User: How does this minibinder sit on its target, a bacterial YgiT-type zinc finger domain-containing protein?

Target: MKCMSCKYGEMEEAKTTYFAQLNDCYVIIENVPCMKCSQCGDEFLKSSAAEKIDDILDGIEKIASKIYILDYATAA

Starting binder: SKEEKKRMADEMEKAAEKVMELWDRGEEEEAKRIAQESIERYRDFFERLREEGDQVFFELAKQFMRIFLLVLNNN

Computed backbone of the complex, before any changes:
């Protein structure tokens, strides 16, 4: 699929790191599946990945001044 | 509700995929028509996500809206 942003690259399956800032902590989710342009690097998440990320974030208990580093495949 | 957000996001994704597929095949007028329809159809959902401050679904919806706008503005 052609990249809509640059129009020169192809969108390829890739992995990315998702960063989220919650009220009381920062969450880093590694190995999130995405589509990435081979030329310009523009990234695109499928809705299924975003939905799982939302579920992961909903499950995090608030703890002051914490950083969570999670793996997409094993986080729930 | 969370279930409504998932359903609407899935619908937006399917619309965006159809637009990208049509564009790749050179069916530009049909792609633009669907992109315009999608912006109108999902505008209220998008505004609700922004007002609620839903970080994940708002960013996802923005991604799809950007695709629709890129198609419409491509001369």
């Amino acid at each position: 699929m052609k990249c809509m942003s640059c129009k020169y690259g192809e969108m390829e399956e890739a992995k990315t790191t998702y960063f989220a800032q919650l009220n009381d902590c920062y969450v880093i989710i590694e190995n999130v599946p995405c589509m990435k342009c081979s030329q310009c690097g523009d990234e695109f998440l499928k809705s299924s990945a975003a939905e799982k990320i939302d579920d992961i974030l909903d499950g995090i208990e608030k703890i002051a001044s914490k950083i969570y580093i999670l793996d997409y495949a094993t986080a729930a | 509700s969370k279930e409504e957000k998932k359903r609407m996001a899935d619908e937006m994704e399917k619309a965006a995929e159809k637009v990208m597929e049509l564009w790749d095949r050179g069916e530009e007028e049909e792609a633009k028509r669907i992109a315009q329809e999608s912006i109108e159809r999902y505008r209220d959902f998008f505004e609700r996500l922004r007002e609620e401050g839903d970080q994940v679904f708002f960013e996802l919806a923005k991604q799809f809206m950007r695709i629709f706008l890129l198609v419409l503005n491509n001369n």

Expert: Structures and binding effects here are all computed, with nothing measured experimentally. The binder's third helix lies across target Phe44, Leu45 and the helix carrying target Ser47 to Asp58. Its first helix meets that helix's acidic face and reaches target Met1 and Met4. Residues belong to the binder unless I assign them to the target.

User: What does Lys5→Ile + Asp54→Glu + Leu69→Arg do?

Expert: Lys5 and Leu69 have no lasting target contact, and loop residue Asp54 sits near the like-charged target Asp54. The modelled interaction gets much stronger, and this mutant becomes the parent sequence. Ile5 and Arg69 find no partner and Glu54 still faces the same charge, so their contacts leave the gain unexplained.

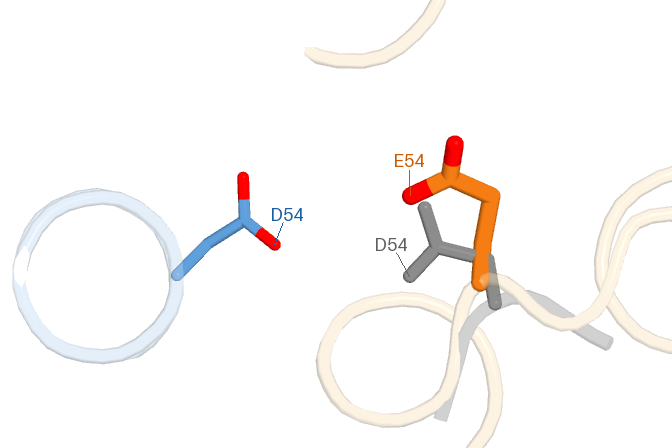
Asp54→Glu beside target Asp54, with the old side chain gray, the new orange and the target blue. In every panel, a dashed line is a polar contact in that particular model; the description keeps to bonds found in a majority of the models.

User: And Ala9→Val + Gln55→Tyr + Val71→Ala?

Expert: Ala9 grazes target Ser47, Gln55 skims the strand around target Tyr18, and Val71 rests on target Met4. Predicted binding is about unchanged, so the parent sequence stays. Tyr55 settles against target Tyr18 while Ala71 draws away from target Met4, changes that may cancel.

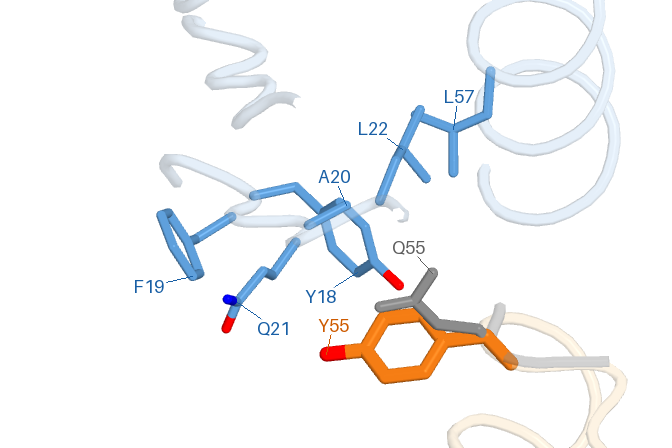
Gln55→Tyr with target Tyr18 through Leu22 and Leu57.

User: What about Asp10→Arg + Lys14→Glu + Glu17→Ile?

Expert: Of these first-helix residues only Asp10 engages, hydrogen-bonding to target Ser47 close to acidic target Glu51. This is a better predicted binder and the new parent sequence. Arg10 forms a salt bridge with target Glu51. Turning repulsion into attraction plausibly helps, though the other replacements may contribute.

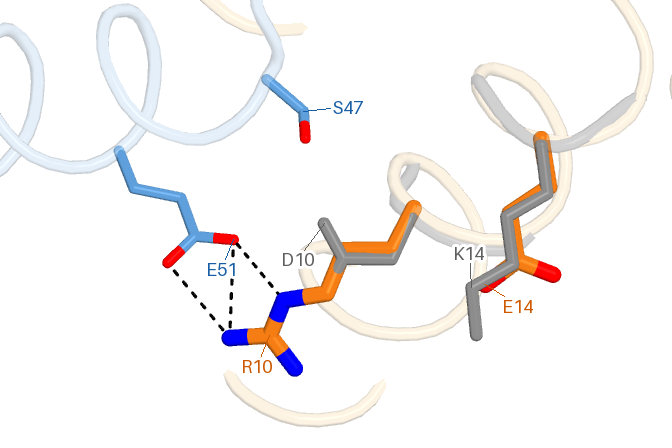
Asp10→Arg + Lys14→Glu with target Ser47 and Glu51.

User: How does Gln63→His + Leu70→Val + Val71→Leu fare?

Expert: In the third helix, Gln63 lies against target Phe44 and Leu45, hydrogen-bonding to the latter's backbone. Leu70 covers target Met4, which Val71 grazes. The mutant is far inferior by the score. His63 keeps only target Phe44, and Val70 and Leu71 scarcely reach target Met4. Both the lost bond and looser packing could matter.

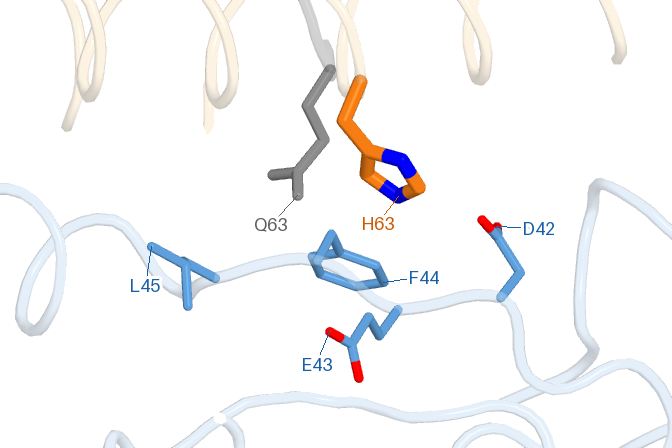
Gln63→His with target Asp42 through Leu45.

User: And Lys6→Arg + Gln63→Trp?

Expert: Lys6 leans on target Glu51, and Gln63 holds the backbone of target Leu45. The pair is predicted to destabilize the complex. Arg6 adds salt bridges to target Asp54 and Asp55, while Trp63 engages target Asp42 through Phe44. Losing glutamine's backbone bond may outweigh these additions.

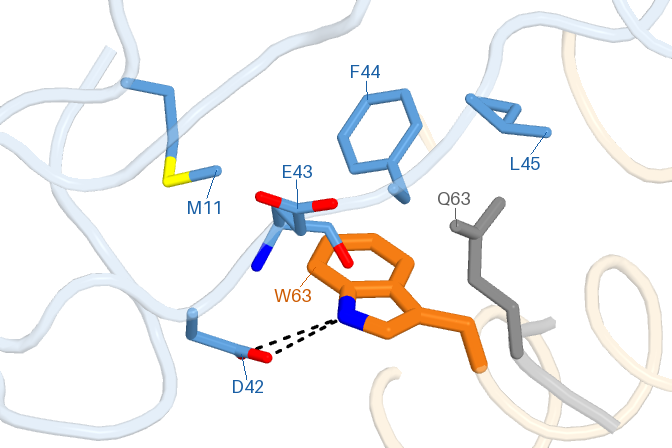
Gln63→Trp with target Met11 and Asp42 through Leu45.

User: What happens with Met20→Phe + Val56→His + Asn74→Glu?

Expert: Met20 touches target Met1, Met4 and Phe44; Val56 nestles among target Tyr18, Ala50, Ile53 and Asp54; Asn74 hydrogen-bonds to target Lys7. The modelled interaction gets much weaker. Phe20 leaves target Phe44, His56 gains hydrogen bonds but loses target Ala50, and Glu74 has no steady partner. The rings may fit poorly where methionine and valine sit snugly.

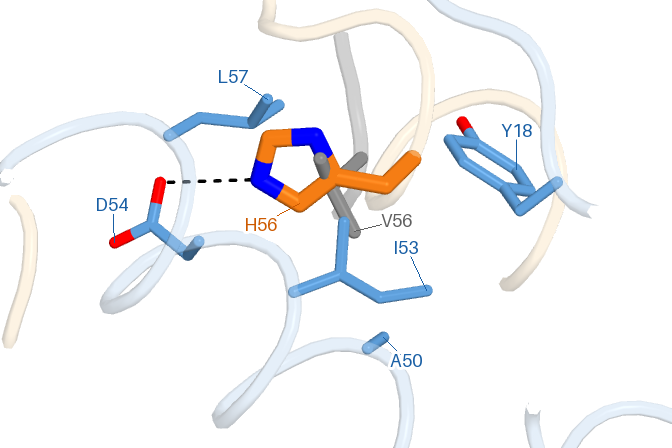
Val56→His with target Tyr18, Ala50, Ile53 and Asp54.

User: And Leu60→Trp + Val71→Leu + Asn74→Gln?

Expert: Leu60 rests on target Leu45, Ser47 and Ala50, Val71 brushes target Met4, and Asn74 bonds to target Lys7. The mutant is roughly level by the score and is not kept. Trp60 retains leucine's partners and bonds to the target backbone, Leu71 meets target Met4, and Gln74 loses the bond. Ile67 slips off target Phe44, perhaps offsetting the gains.

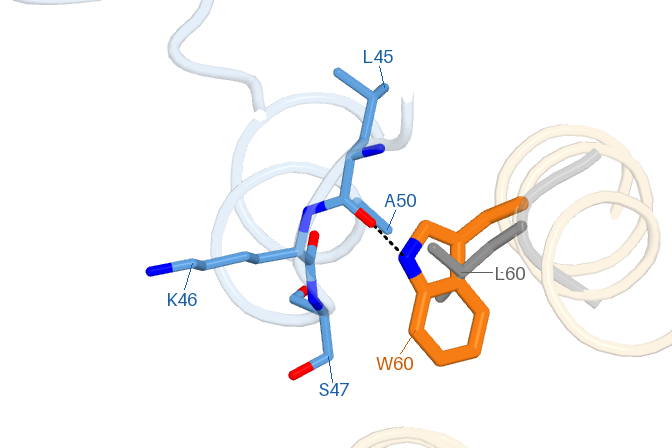
Leu60→Trp with target Leu45, Lys46, Ser47 and Ala50.

User: What of Met20→Arg + Glu59→Asp + Leu60→Met?

Expert: Met20 sits among target Met1, Met4 and Phe44, Glu59 hydrogen-bonds to target Tyr18, and Leu60 spans target Leu45, Ser47 and Ala50. This is a far poorer predicted binder. Asp59 keeps its bond, but Arg20 loses target Phe44 and Met60 loses target Leu45. Placing a charge in a nonpolar patch is one likely cost.

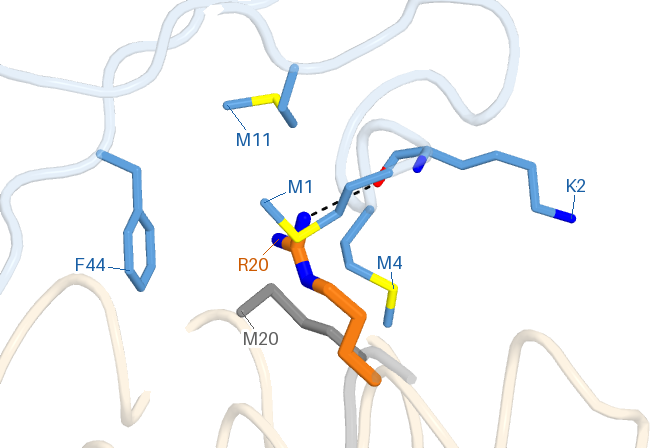
Met20→Arg with target Met1, Lys2, Met4 and Phe44.

User: And Glu13→Pro + Glu54→Asp + Ile67→Ala?

Expert: Glu13 hydrogen-bonds to the side chain and backbone of target Ser47, Glu54 neighbors target Asp54, and Ile67 presses on target Phe44. These replacements are predicted to destabilize the complex greatly. Pro13 loses the bonds and may distort the first helix, Ala67 touches target Met4 instead, and the like charges remain at position 54.

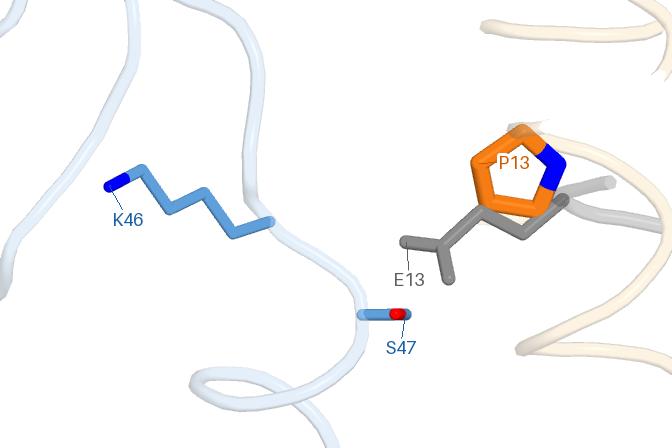
Glu13→Pro with target Lys46 and Ser47.

User: How about Lys6→Arg + Glu59→Asn?

Expert: Lys6 contacts target Glu51, and Glu59 bonds to target Tyr18. The modelled interaction hardly changes, and the parent sequence stands. Arg6 again bridges to target Asp54 and Asp55, while Asn59 only grazes the tyrosine. The effects may balance, or both may be small.

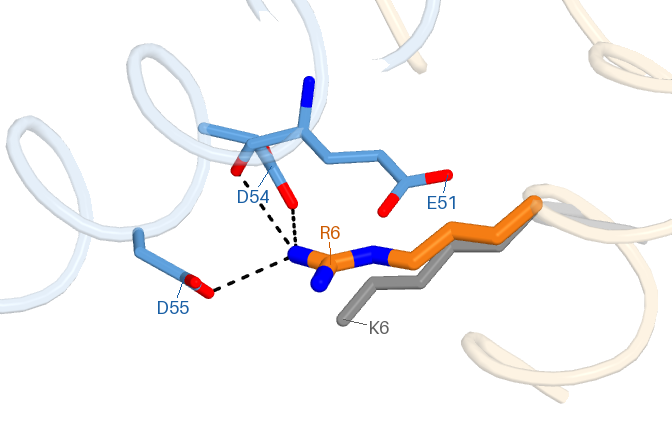
Lys6→Arg with target Glu51, Asp54 and Asp55.

User: And Glu51→Arg + Asn74→Ile?

Expert: The binder's Glu51, in its second helix, has no steady target contact; Asn74, in its tail, bonds to target Lys7. The mutant is superior by the score and becomes the parent sequence. Neither new residue holds the target, but Trp23 now also lies against target Lys2 and Cys3, so the benefit may be indirect.

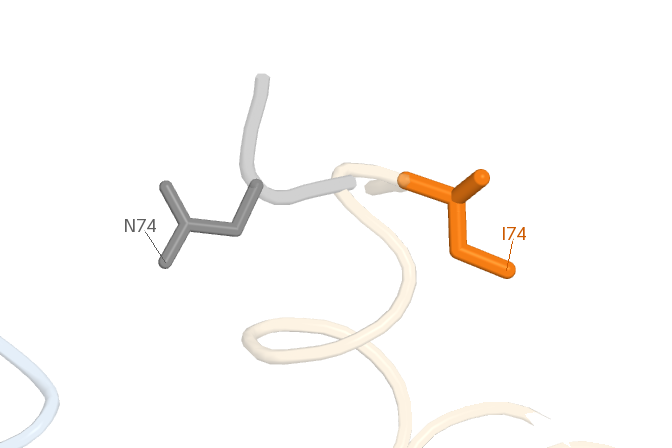
Asn74→Ile, with the old binder overlaid on the new pose and no target residue near enough to draw.

User: What does Lys6→Asn + Leu60→Gln do?

Expert: Lys6 touches target Glu51, and Leu60 covers target Ser47 and Ala50. The result is a much poorer predicted binder. Asn6 keeps its partner, while Gln60 bonds to the target backbone but leaves target Ala50. Polar bonds may not repay the lost nonpolar packing.

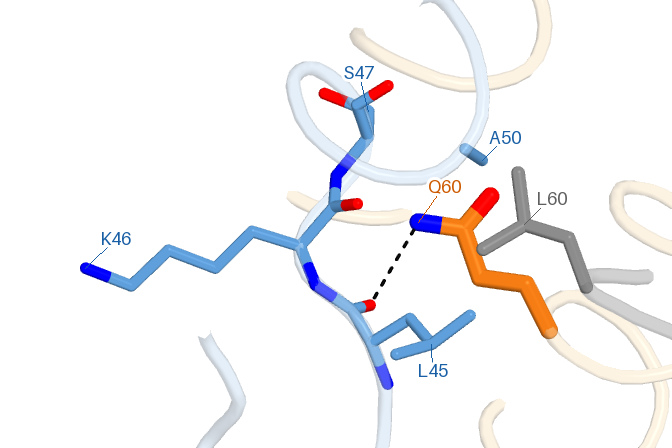
Leu60→Gln with target Leu45, Lys46, Ser47 and Ala50.

User: And Leu60→Phe + Arg66→Ile + Ile67→Val?

Expert: Leu60 meets target Ser47 and Ala50, and Ile67 meets target Phe44. Arg66 hydrogen-bonds to target Ser5 and pairs with target Asp42. By the score, this mutant is far inferior. Phe60 and Val67 keep and extend their contacts, but Ile66 has none, making the missing arginine a likely cause.

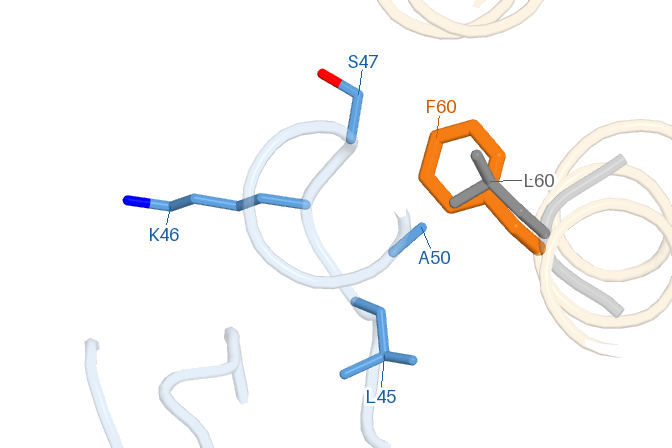
Leu60→Phe with target Leu45, Lys46, Ser47 and Ala50.

User: What about Arg10→Ala + Glu13→Asp?

Expert: Arg10 pairs with target Glu51, and Glu13 grips target Ser47. The modelled interaction gets weaker. Asp13 preserves the hydrogen bonds, whereas Ala10 loses the salt bridge. That loss seems the likelier reason, though the shorter acid may also matter.

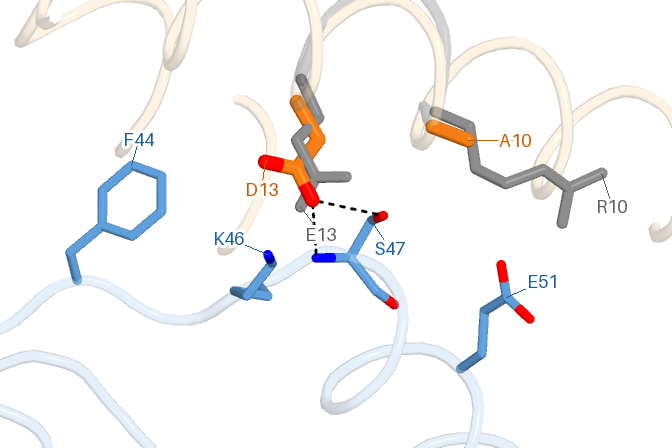
Arg10→Ala + Glu13→Asp with target Phe44, Lys46, Ser47 and Glu51.

User: And Glu21→Asn + Leu60→Met + Arg66→Glu?

Expert: Glu21 grazes target Met1, Leu60 covers target Ser47 and Ala50, and Arg66 links target Ser5 and Asp42. The combination is predicted to destabilize the complex severely. Asn21 and Met60 keep those contacts, but Glu66 loses both partners and may be repelled by target Asp42.

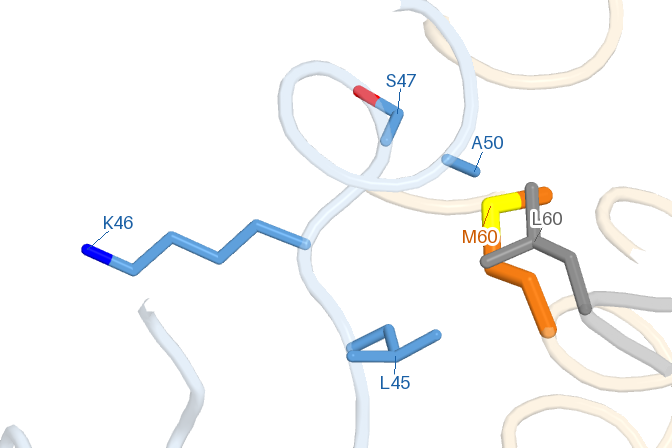
Leu60→Met with target Leu45, Lys46, Ser47 and Ala50.

User: How does Glu21→Asn + Leu70→Val fare?

Expert: Glu21 brushes target Met1, and Leu70 rests on target Met4. This is a poorer predicted binder. Both contacts survive, although Trp23 lets go of target Lys2 and Cys3. The shorter valine may loosen this end, but the cause is unclear.

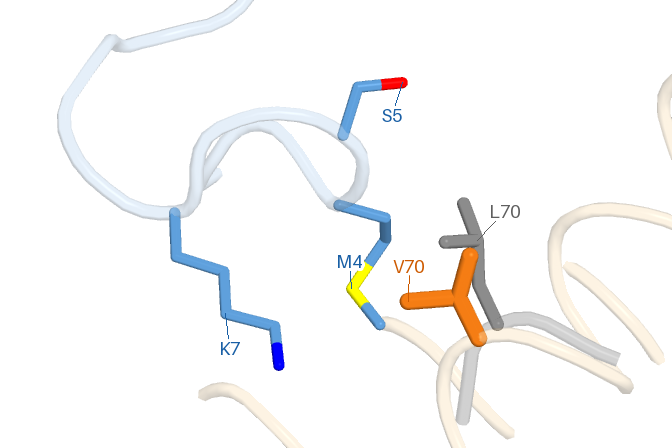
Leu70→Val with target Met4, Ser5 and Lys7.

User: Which design comes out best?

Expert: It carries Lys5→Ile + Asp10→Arg + Lys14→Glu + Glu17→Ile + Glu51→Arg + Asp54→Glu + Leu69→Arg + Asn74→Ile. It is a far better predicted binder than the start, with a confidently modelled interface.

Final binder: SKEEIKRMAREMEEAAIKVMELWDRGEEEEAKRIAQESIERYRDFFERLRREGEQVFFELAKQFMRIFRLVLNIN

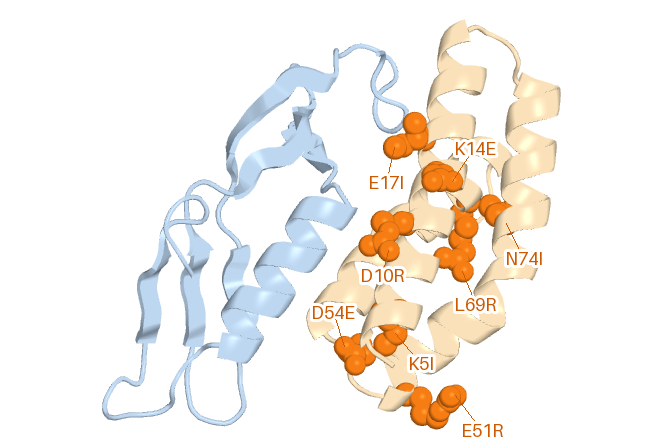
The final complex, with the target pale blue, the binder pale orange and replaced side chains as orange spheres.

User: What does this target want from a binder?

Expert: Replacements come in groups, so individual roles are inferred. The predictions favor nonpolar side chains along the interface: Met20, Trp23, Phe64, Ile67 and Leu70 around target Met4 and Phe44, and Val56, Phe57 and Leu60 against the target helix. They also favor well-placed polar partners: Arg10 for target Glu51, Glu13 for target Ser47, Gln63 for the backbone of target Leu45, and Arg66 for target Ser5 and Asp42.

They lean against a charge or ring at binder position 20, histidine at 56, glutamine at 60, rings at 63, proline at 13, valine at 70 and removing Arg66. Extra contacts alone do not ensure stronger predicted binding, and most retained replacements lie at positions with no steady target contact.